# Mutating a minibinder against a Rhodobacterales DUF3299 protein

The binder covered a surface of loops and strands, rich in aromatic residues and prolines, on a DUF3299 domain-containing protein from Rhodobacterales. All structures and binding outcomes described here were estimated by computation, and none was measured.

Target sequence: MTSSLASPAFTRRRMLTLGSALALAPRVALAQSPRTIAWRDLIPEGVDYPEVVADGEIDVEADTWKPVWDENALQLNTRLEGELIRMPGFIIPLETRAGGITEFILAPFVGACIHVPPPPPNQLVYIKTDKPLQGTGLWTAIWVTGQLEISASSTELAEIGYRMTSPEIEIYEL

Starting binder, 78 residues: HHHFTREERRRMLRKEAEKLLPELLALIEELAKKDPKLAKQMENNLRFVDEFAAGQPPSTRVNILQFAIKEAKEALAQ

Predicted starting complex, target first:
Amino acid sequence: MTSSLASPAFTRRRMLTLGSALALAPRVALAQSPRTIAWRDLIPEGVDYPEVVADGEIDVEADTWKPVWDENALQLNTRLEGELIRMPGFIIPLETRAGGITEFILAPFVGACIHVPPPPPNQLVYIKTDKPLQGTGLWTAIWVTGQLEISASSTELAEIGYRMTSPEIEIYEL
Amino acid sequence: HHHFTREERRRMLRKEAEKLLPELLALIEELAKKDPKLAKQMENNLRFVDEFAAGQPPSTRVNILQFAIKEAKEALAQ
Repeated sequence: MTSSLASPAFTRRRMLTLGSALALAPRVALAQSPRTIAWRDLIPEGVDYPEVVADGEIDVEADTWKPVWDENALQLNTRLEGELIRMPGFIIPLETRAGGITEFILAPFVGACIHVPPPPPNQLVYIKTDKPLQGTGLWTAIWVTGQLEISASSTELAEIGYRMTSPEIEIYEL
Repeated sequence: HHHFTREERRRMLRKEAEKLLPELLALIEELAKKDPKLAKQMENNLRFVDEFAAGQPPSTRVNILQFAIKEAKEALAQ
């Protein structure tokens, strides 16, 4: 009774098979649906909603307002960094091409940054899309689904703390 | 010059919002006769804010209501 069953061959085959199967087990982030969040979720737990502490810069001709926020406006929810999320909001166009809107700010309410002072940076999401958006207006809400990134940016309209690149977009209401 | 505390200012603004909301709802009701799509969109925006953008500070809530009132009045005047 011999058990020198080609030890090298069996060992290598088994190790490779196990390694390959484990390495290739498709575990989506796919096994996880996008997390639906509300605008409050962009503010860390235990942090109050930011408040304006000074009027800041108001430009009547450009129709812009950059208030000075308290320190809560700089607090970003690091637990959401890189997470696949789904959230609704309103569109503030930044770049429009012949095929439609390609860059915009997602905002928690209508008229933000244009007709109403901007929300704080942790209540705005900068969106760049390679699928130009059509058929939207001031009162049109959308759903965006994509990876949320912590990325500070400054625009003529507002300071923005979050970004999402090439999300899936659905009209929420027409 | 009298400085209100943060709590006092928030209370004053909450009272202002309580006055503005019925005014907006009345304007939306009138607007529904003239521009039912816009009236529906304004109603939906109020529900949206309550569901997905709750917790806005009182100053922001006043701004949201004032903007919607202005838009409804302008639409009725067209």

In the starting model, binder helix 1 formed salt bridges with target E51 and D70. Helix 2 ran from target W139 to a hydrophobic patch around P88 and F90, while the following loop and helix 3 covered target Y49, F109 and V116. Each variant was built on, and compared with, the best design so far, called the working design. Mutations always refer to the binder.

## 1. Q56P, S59E and T60M

Binder Q56 hydrogen-bonded to target Y49 and packed against Y49 and F109. In helix 3, S59 had no steady contact and T60 touched target F109. In silico, the three mutations lowered affinity, and they were dropped.

P56 retained only target F109, E59 made no steady contact, and M60 added target W69. Binder A53 also lost target W39 and P108. Proline may have distorted the loop, although no mutation was isolated.

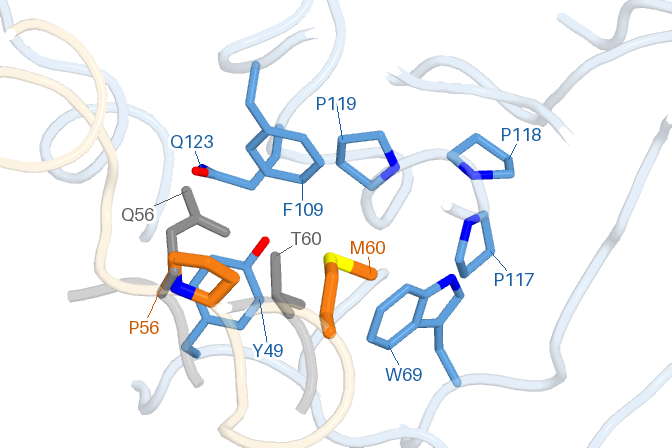
T60M and Q56P near target Y49, W69 and F109, with old side chains in gray, new ones in orange and target residues in blue. The close-ups each come from a single predicted structure, whose polar contacts are dashed; only those that persist from model to model count as bonds in the text.

## 2. F52W

Binder F52, in helix 2, packed against target P88 and W143 and formed a backbone hydrogen bond with W39. Checked computationally, F52W looked like an upgrade, and it entered the working design.

W52 kept those contacts, spread onto target T36, I37, A38 and Y172, and hydrogen-bonded to Y172. Tryptophan offers a ring NH that phenylalanine lacks, so the gain plausibly came from this bond, perhaps helped by the broader ring.

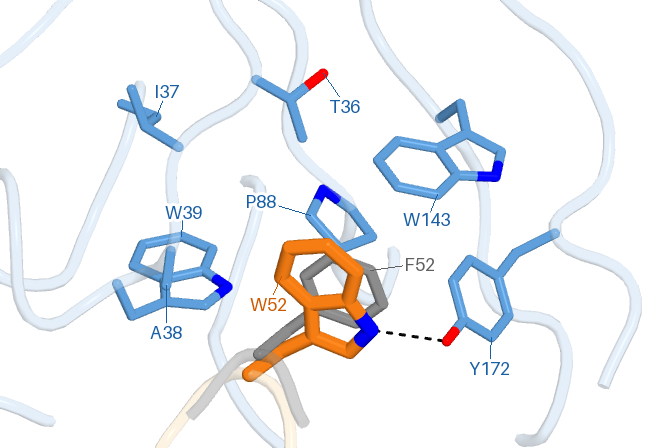
F52W with target T36, I37, A38, W39, P88, W143 and Y172.

## 3. N45H, Q56L and A68M

Binder N45, in helix 2, touched target V110 and W139, and Q56 contacted target Y49 and F109. A68, in helix 3, only grazed target W139. When these mutations were introduced, predicted binding improved, and all three were carried forward.

H45 added target F90 and F109 and hydrogen-bonded to the V110 backbone. L56 traded its hydrogen bond for packing on target Y49, while M68 and binder F67 both settled against target W139. Fuller coverage of this hydrophobic surface probably helped, but the credit could not be divided.

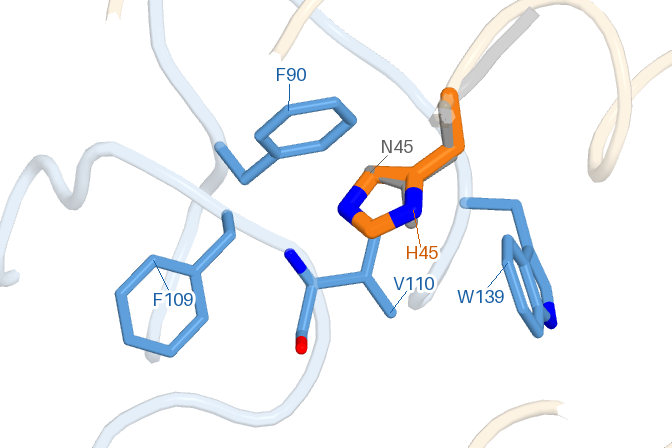
N45H with target F90, F109, V110 and W139.

## 4. F48Y

Binder F48, in helix 2, lay against target P88, F90, A141 and Y172. For F48Y, the model expected binding to hold, so the working design kept phenylalanine.

Y48 hydrogen-bonded to target W39 and the P108 backbone, and exchanged packing on A141 and Y172 for P108 and L174. The new bonds may only have repaid the cost of removing a hydroxyl from water.

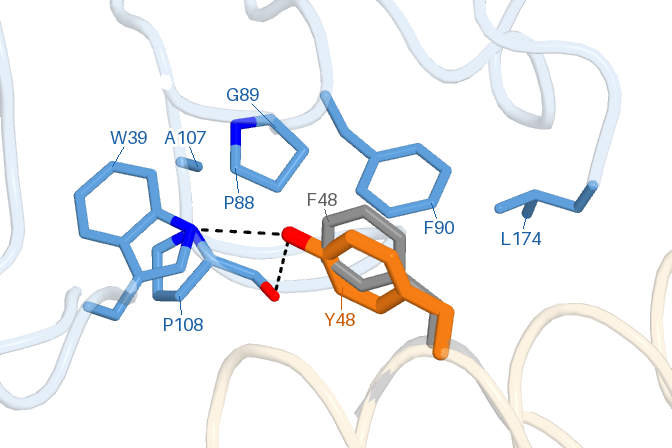
F48Y with target W39, P88, F90, P108 and L174.

## 5. R14E, Q41E and W52H

Binder R14, in helix 1, had no steady contact, and Q41, in helix 2, touched target W139. W52 spanned target T36 to W39, P88, W143 and Y172. The predicted effect on binding was neutral, and the variant was not adopted.

E14 stayed off the interface and E41 still touched target W139. H52 lost target T36, I37 and A38 but preserved the hydrogen bonds to W39 and Y172. This suggested that a ring able to bond with Y172 mattered more than the extra reach of tryptophan.

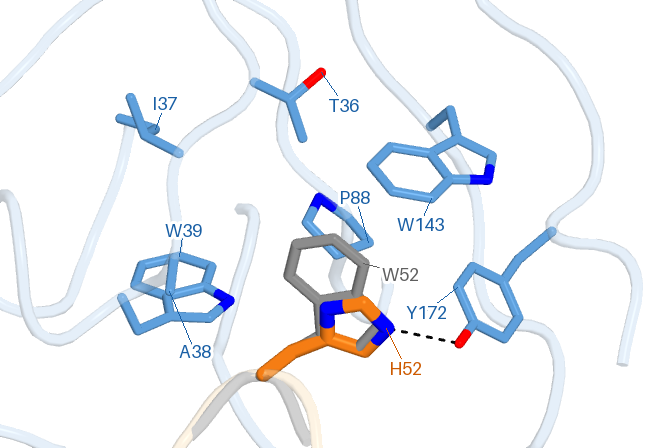
W52H with target T36, I37, A38, W39, P88, W143 and Y172.

## 6. Q41R, F48H and E71D

Binder Q41 and E71, the latter in helix 3, both touched target W139, while F48 occupied the patch around target P88 and F90. In silico, this combination weakened binding, and it was discarded.

R41, H48 and D71 gained hydrogen bonds to target T140, Y172 and W139, respectively. However, H48 lost target P88, F90 and A141, and binder W52 shifted off target T36 to A38. A polar imidazole may have suited the hydrophobic patch poorly, though the other mutations could also have contributed.

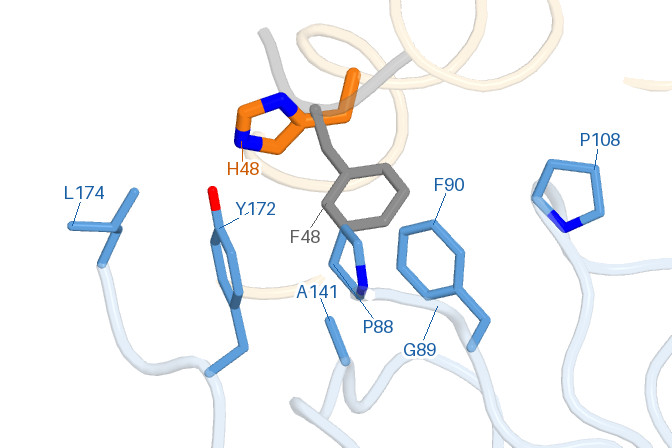
F48H with target P88, F90, A141 and Y172.

## 7. F48L, L56E and N63A

Binder F48 covered target P88, F90, A141 and Y172, L56 rested on target Y49 and F109, and N63, in helix 3, touched target P117. Evaluated in the model, the variant looked like a wash and was set aside.

L48 kept only target Y172, and A63 merely brushed target V116 and P117. E56 retained its packing, hydrogen-bonded to target Y49 and reached P119, while binder R9 gained a salt bridge to target D55. Gains may have offset losses, or position 48 may simply have tolerated a smaller nonpolar residue.

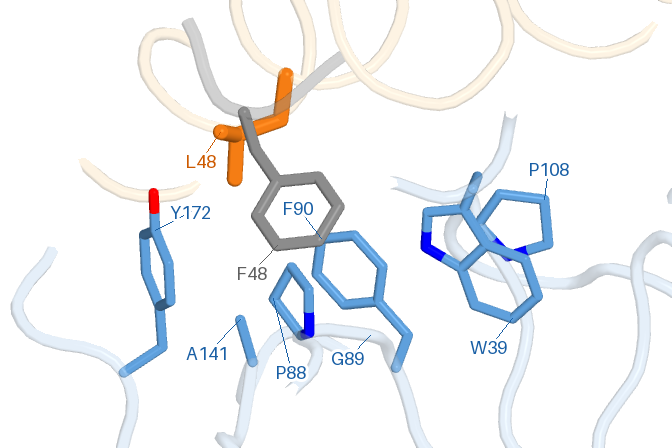
F48L with target P88, F90, A141 and Y172.

## 8. F48Y, W52F and F67W

Binder F48 and W52 shared target P88 and Y172, with W52 hydrogen-bonded to the latter. F67, in helix 3, packed against target V110, G111, H115, V116 and W139. With these mutations in the working design, predicted binding declined, and they were not kept.

Y48 again formed hydrogen bonds, and W67 exchanged target G111 for L138. F52 lost the bond to target Y172 and the contacts with T36 to A38. Since F48Y alone had been neutral and F52W favorable, the reversal at position 52 was the likeliest cause, although W67 was not cleared.

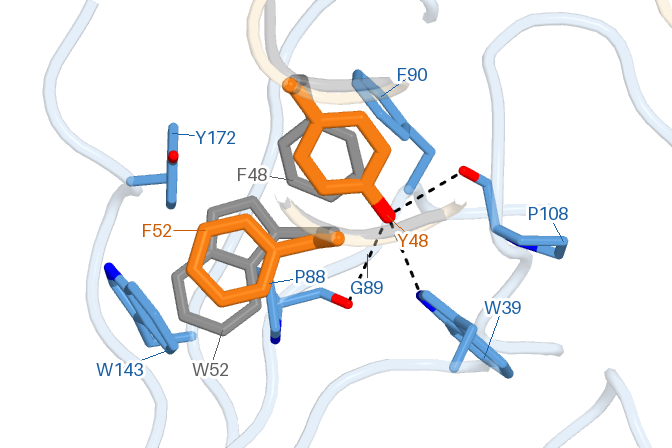
W52F and F48Y with target W39, P88, F90, P108, W143 and Y172.

## 9. R6N

Binder R6, in helix 1, formed salt bridges with target E51 and D70. The model expected binding to hold with R6N, and the working design stayed unchanged.

N6 had no steady contact with the target. The lost salt bridges apparently contributed little, as is common when water competes for charged groups.

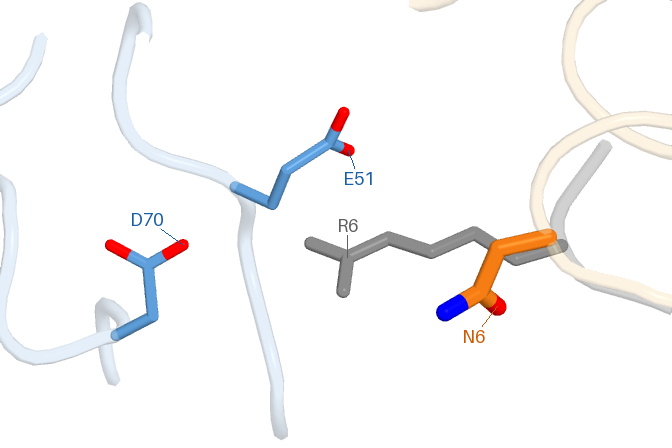
R6N with target E51 and D70.

## 10. R10D

Binder R10, one helical turn further on, also formed a salt bridge with target E51. The computed effect of R10D on binding was neutral, and it was not retained.

D10 placed a negative charge close to target E51. Tolerance of this reversal suggested that the pair was well solvated and peripheral to binding.

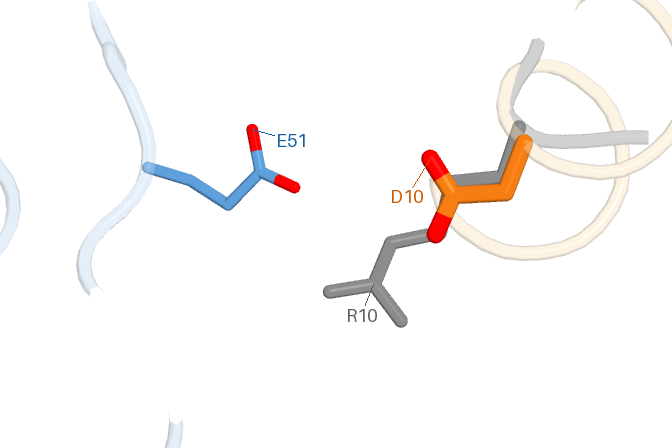
R10D with target E51.

## 11. Q41E

Binder Q41 lay against target W139. In silico, Q41E alone left affinity essentially unaltered, so glutamine stayed.

E41 made the same contact. The two residues are nearly identical in shape, and the packing probably did not depend on whether the tip was charged.

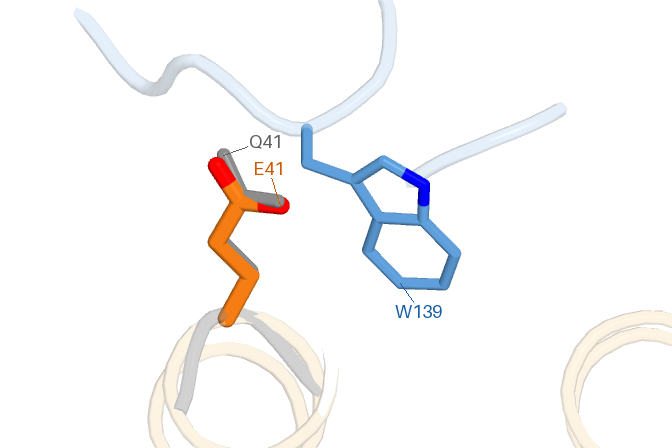
Q41E with target W139.

## 12. L38T, F48V and L56V

Binder L38, in helix 2, packed against target W139, F48 against the P88 and F90 patch, and L56 against target Y49 and F109. Checked computationally, these smaller residues looked about as good as the originals and were not adopted.

T38 only grazed target W139, V48 touched target F90 and L174, and V56 kept both partners. Binder W52 moved from target T36, I37 and A38 onto W39, G89 and F90, possibly compensating for the ring removed at position 48.

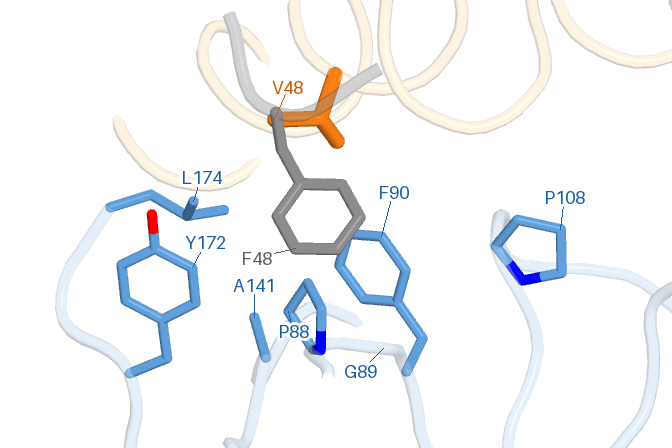
F48V with target P88, F90, A141, Y172 and L174.

## 13. V49A, A54G and T60W

Binder V49, in helix 2, lightly touched target P108 and F109, and loop residue A54 grazed target R40. T60 packed against target F109. When the three mutations were introduced, predicted binding declined sharply, and the variant was rejected.

A49 had no steady contact and G54 brushed target Y49, whereas W60 reached target W69, F109 and P118 to P120. These contacts did not explain the decline. Alanine may have left a cavity, glycine may have loosened the loop, or tryptophan may have been too bulky.

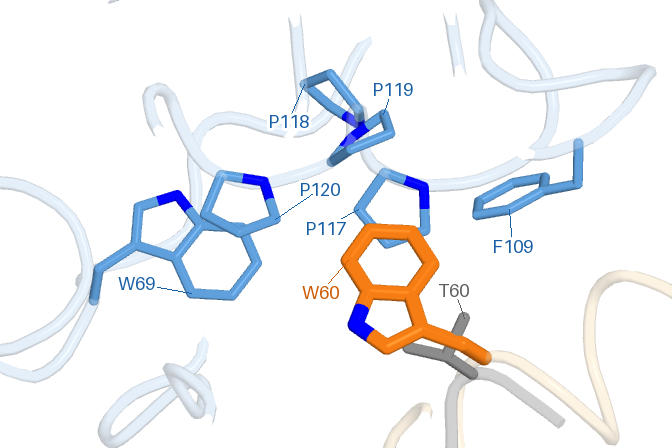
T60W with target W69, F109, P118, P119 and P120.

## 14. V49A, G55R and M68F

Binder V49 skimmed target P108 and F109, loop residue G55 skimmed target Y49, and M68 packed against target W139. For this variant, the model expected binding to fall steeply, and it was not carried forward.

A49 again lost contact, and R55 remained marginal. F68 added target V110, but binder F67 and E71 lost target W139. V49A was common to both large declines, suggesting that valine supported the local packing, though it was never tested alone. Replacing glycine could also have strained the loop.

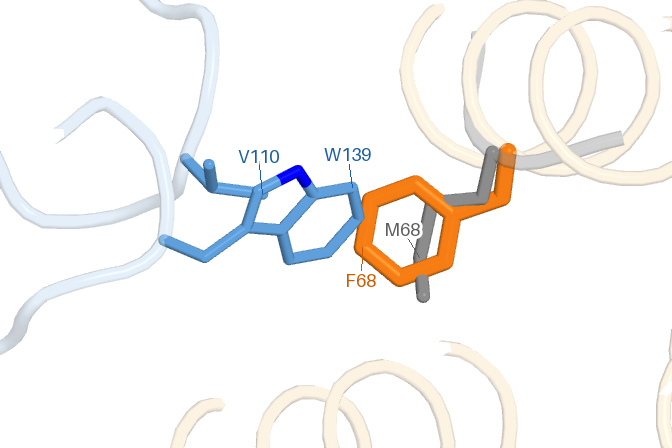
M68F with target V110 and W139.

## 15. R10H

Binder R10 paired with target E51 through a salt bridge. The predicted effect of R10H on binding was neutral, and arginine remained.

H10 hydrogen-bonded to target E51 instead. Arginine, aspartate and histidine thus fared alike, suggesting that the position contributed little.

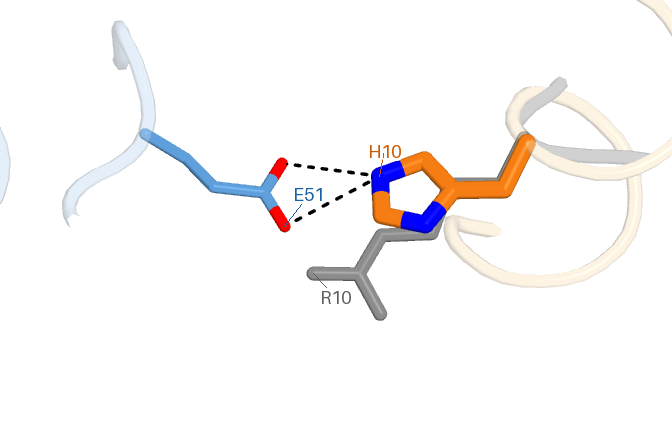
R10H with target E51.

## Final design and target preferences

The best design was variant 3, carrying N45H, F52W, Q56L and A68M. It was predicted to bind far better than the starting design, and its interface was modelled with confidence.

Final sequence: HHHFTREERRRMLRKEAEKLLPELLALIEELAKKDPKLAKQMENHLRFVDEWAAGLPPSTRVNILQFMIKEAKEALAQ

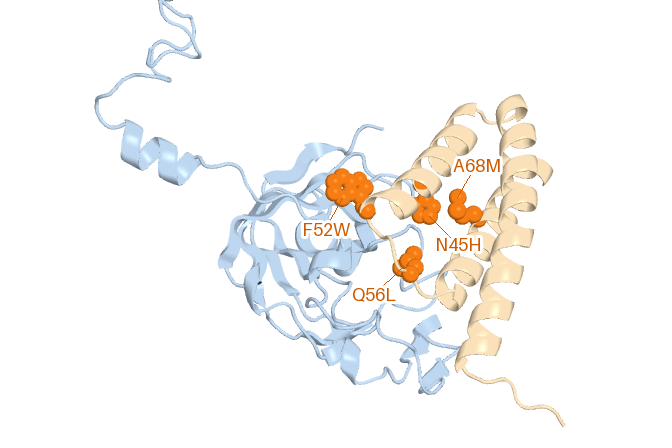
The whole final complex, with the target in pale blue, the binder in pale orange and side chains differing from the start as orange spheres.

The predictions favored broad hydrophobic coverage with a few well-placed hydrogen bonds. The clearest preference was at binder position 52, for a ring that packed on target P88 and W143 and bonded to Y172. Tryptophan did this, and histidine appeared to substitute. Binder H45, L56 and M68 were favored as a group, covering target F90, V110, Y49, F109 and W139. Binder F67 also covered target V110 to W139 contacts, namely V110, G111, H115, V116 and W139, though its contribution was never isolated.

Binder position 48 accepted phenylalanine or tyrosine and, alongside other mutations, leucine or valine. Position 56 also accepted glutamate or valine in combination. The charges at binder positions 6, 10 and 41 mattered little when changed singly.

The predictions argued most strongly against the combinations that shrank binder V49 while altering loop position 54 or 55. Proline at 56, histidine at 48 and large residues at 60 also appeared only in unfavorable combinations, so they warranted caution without being individually implicated.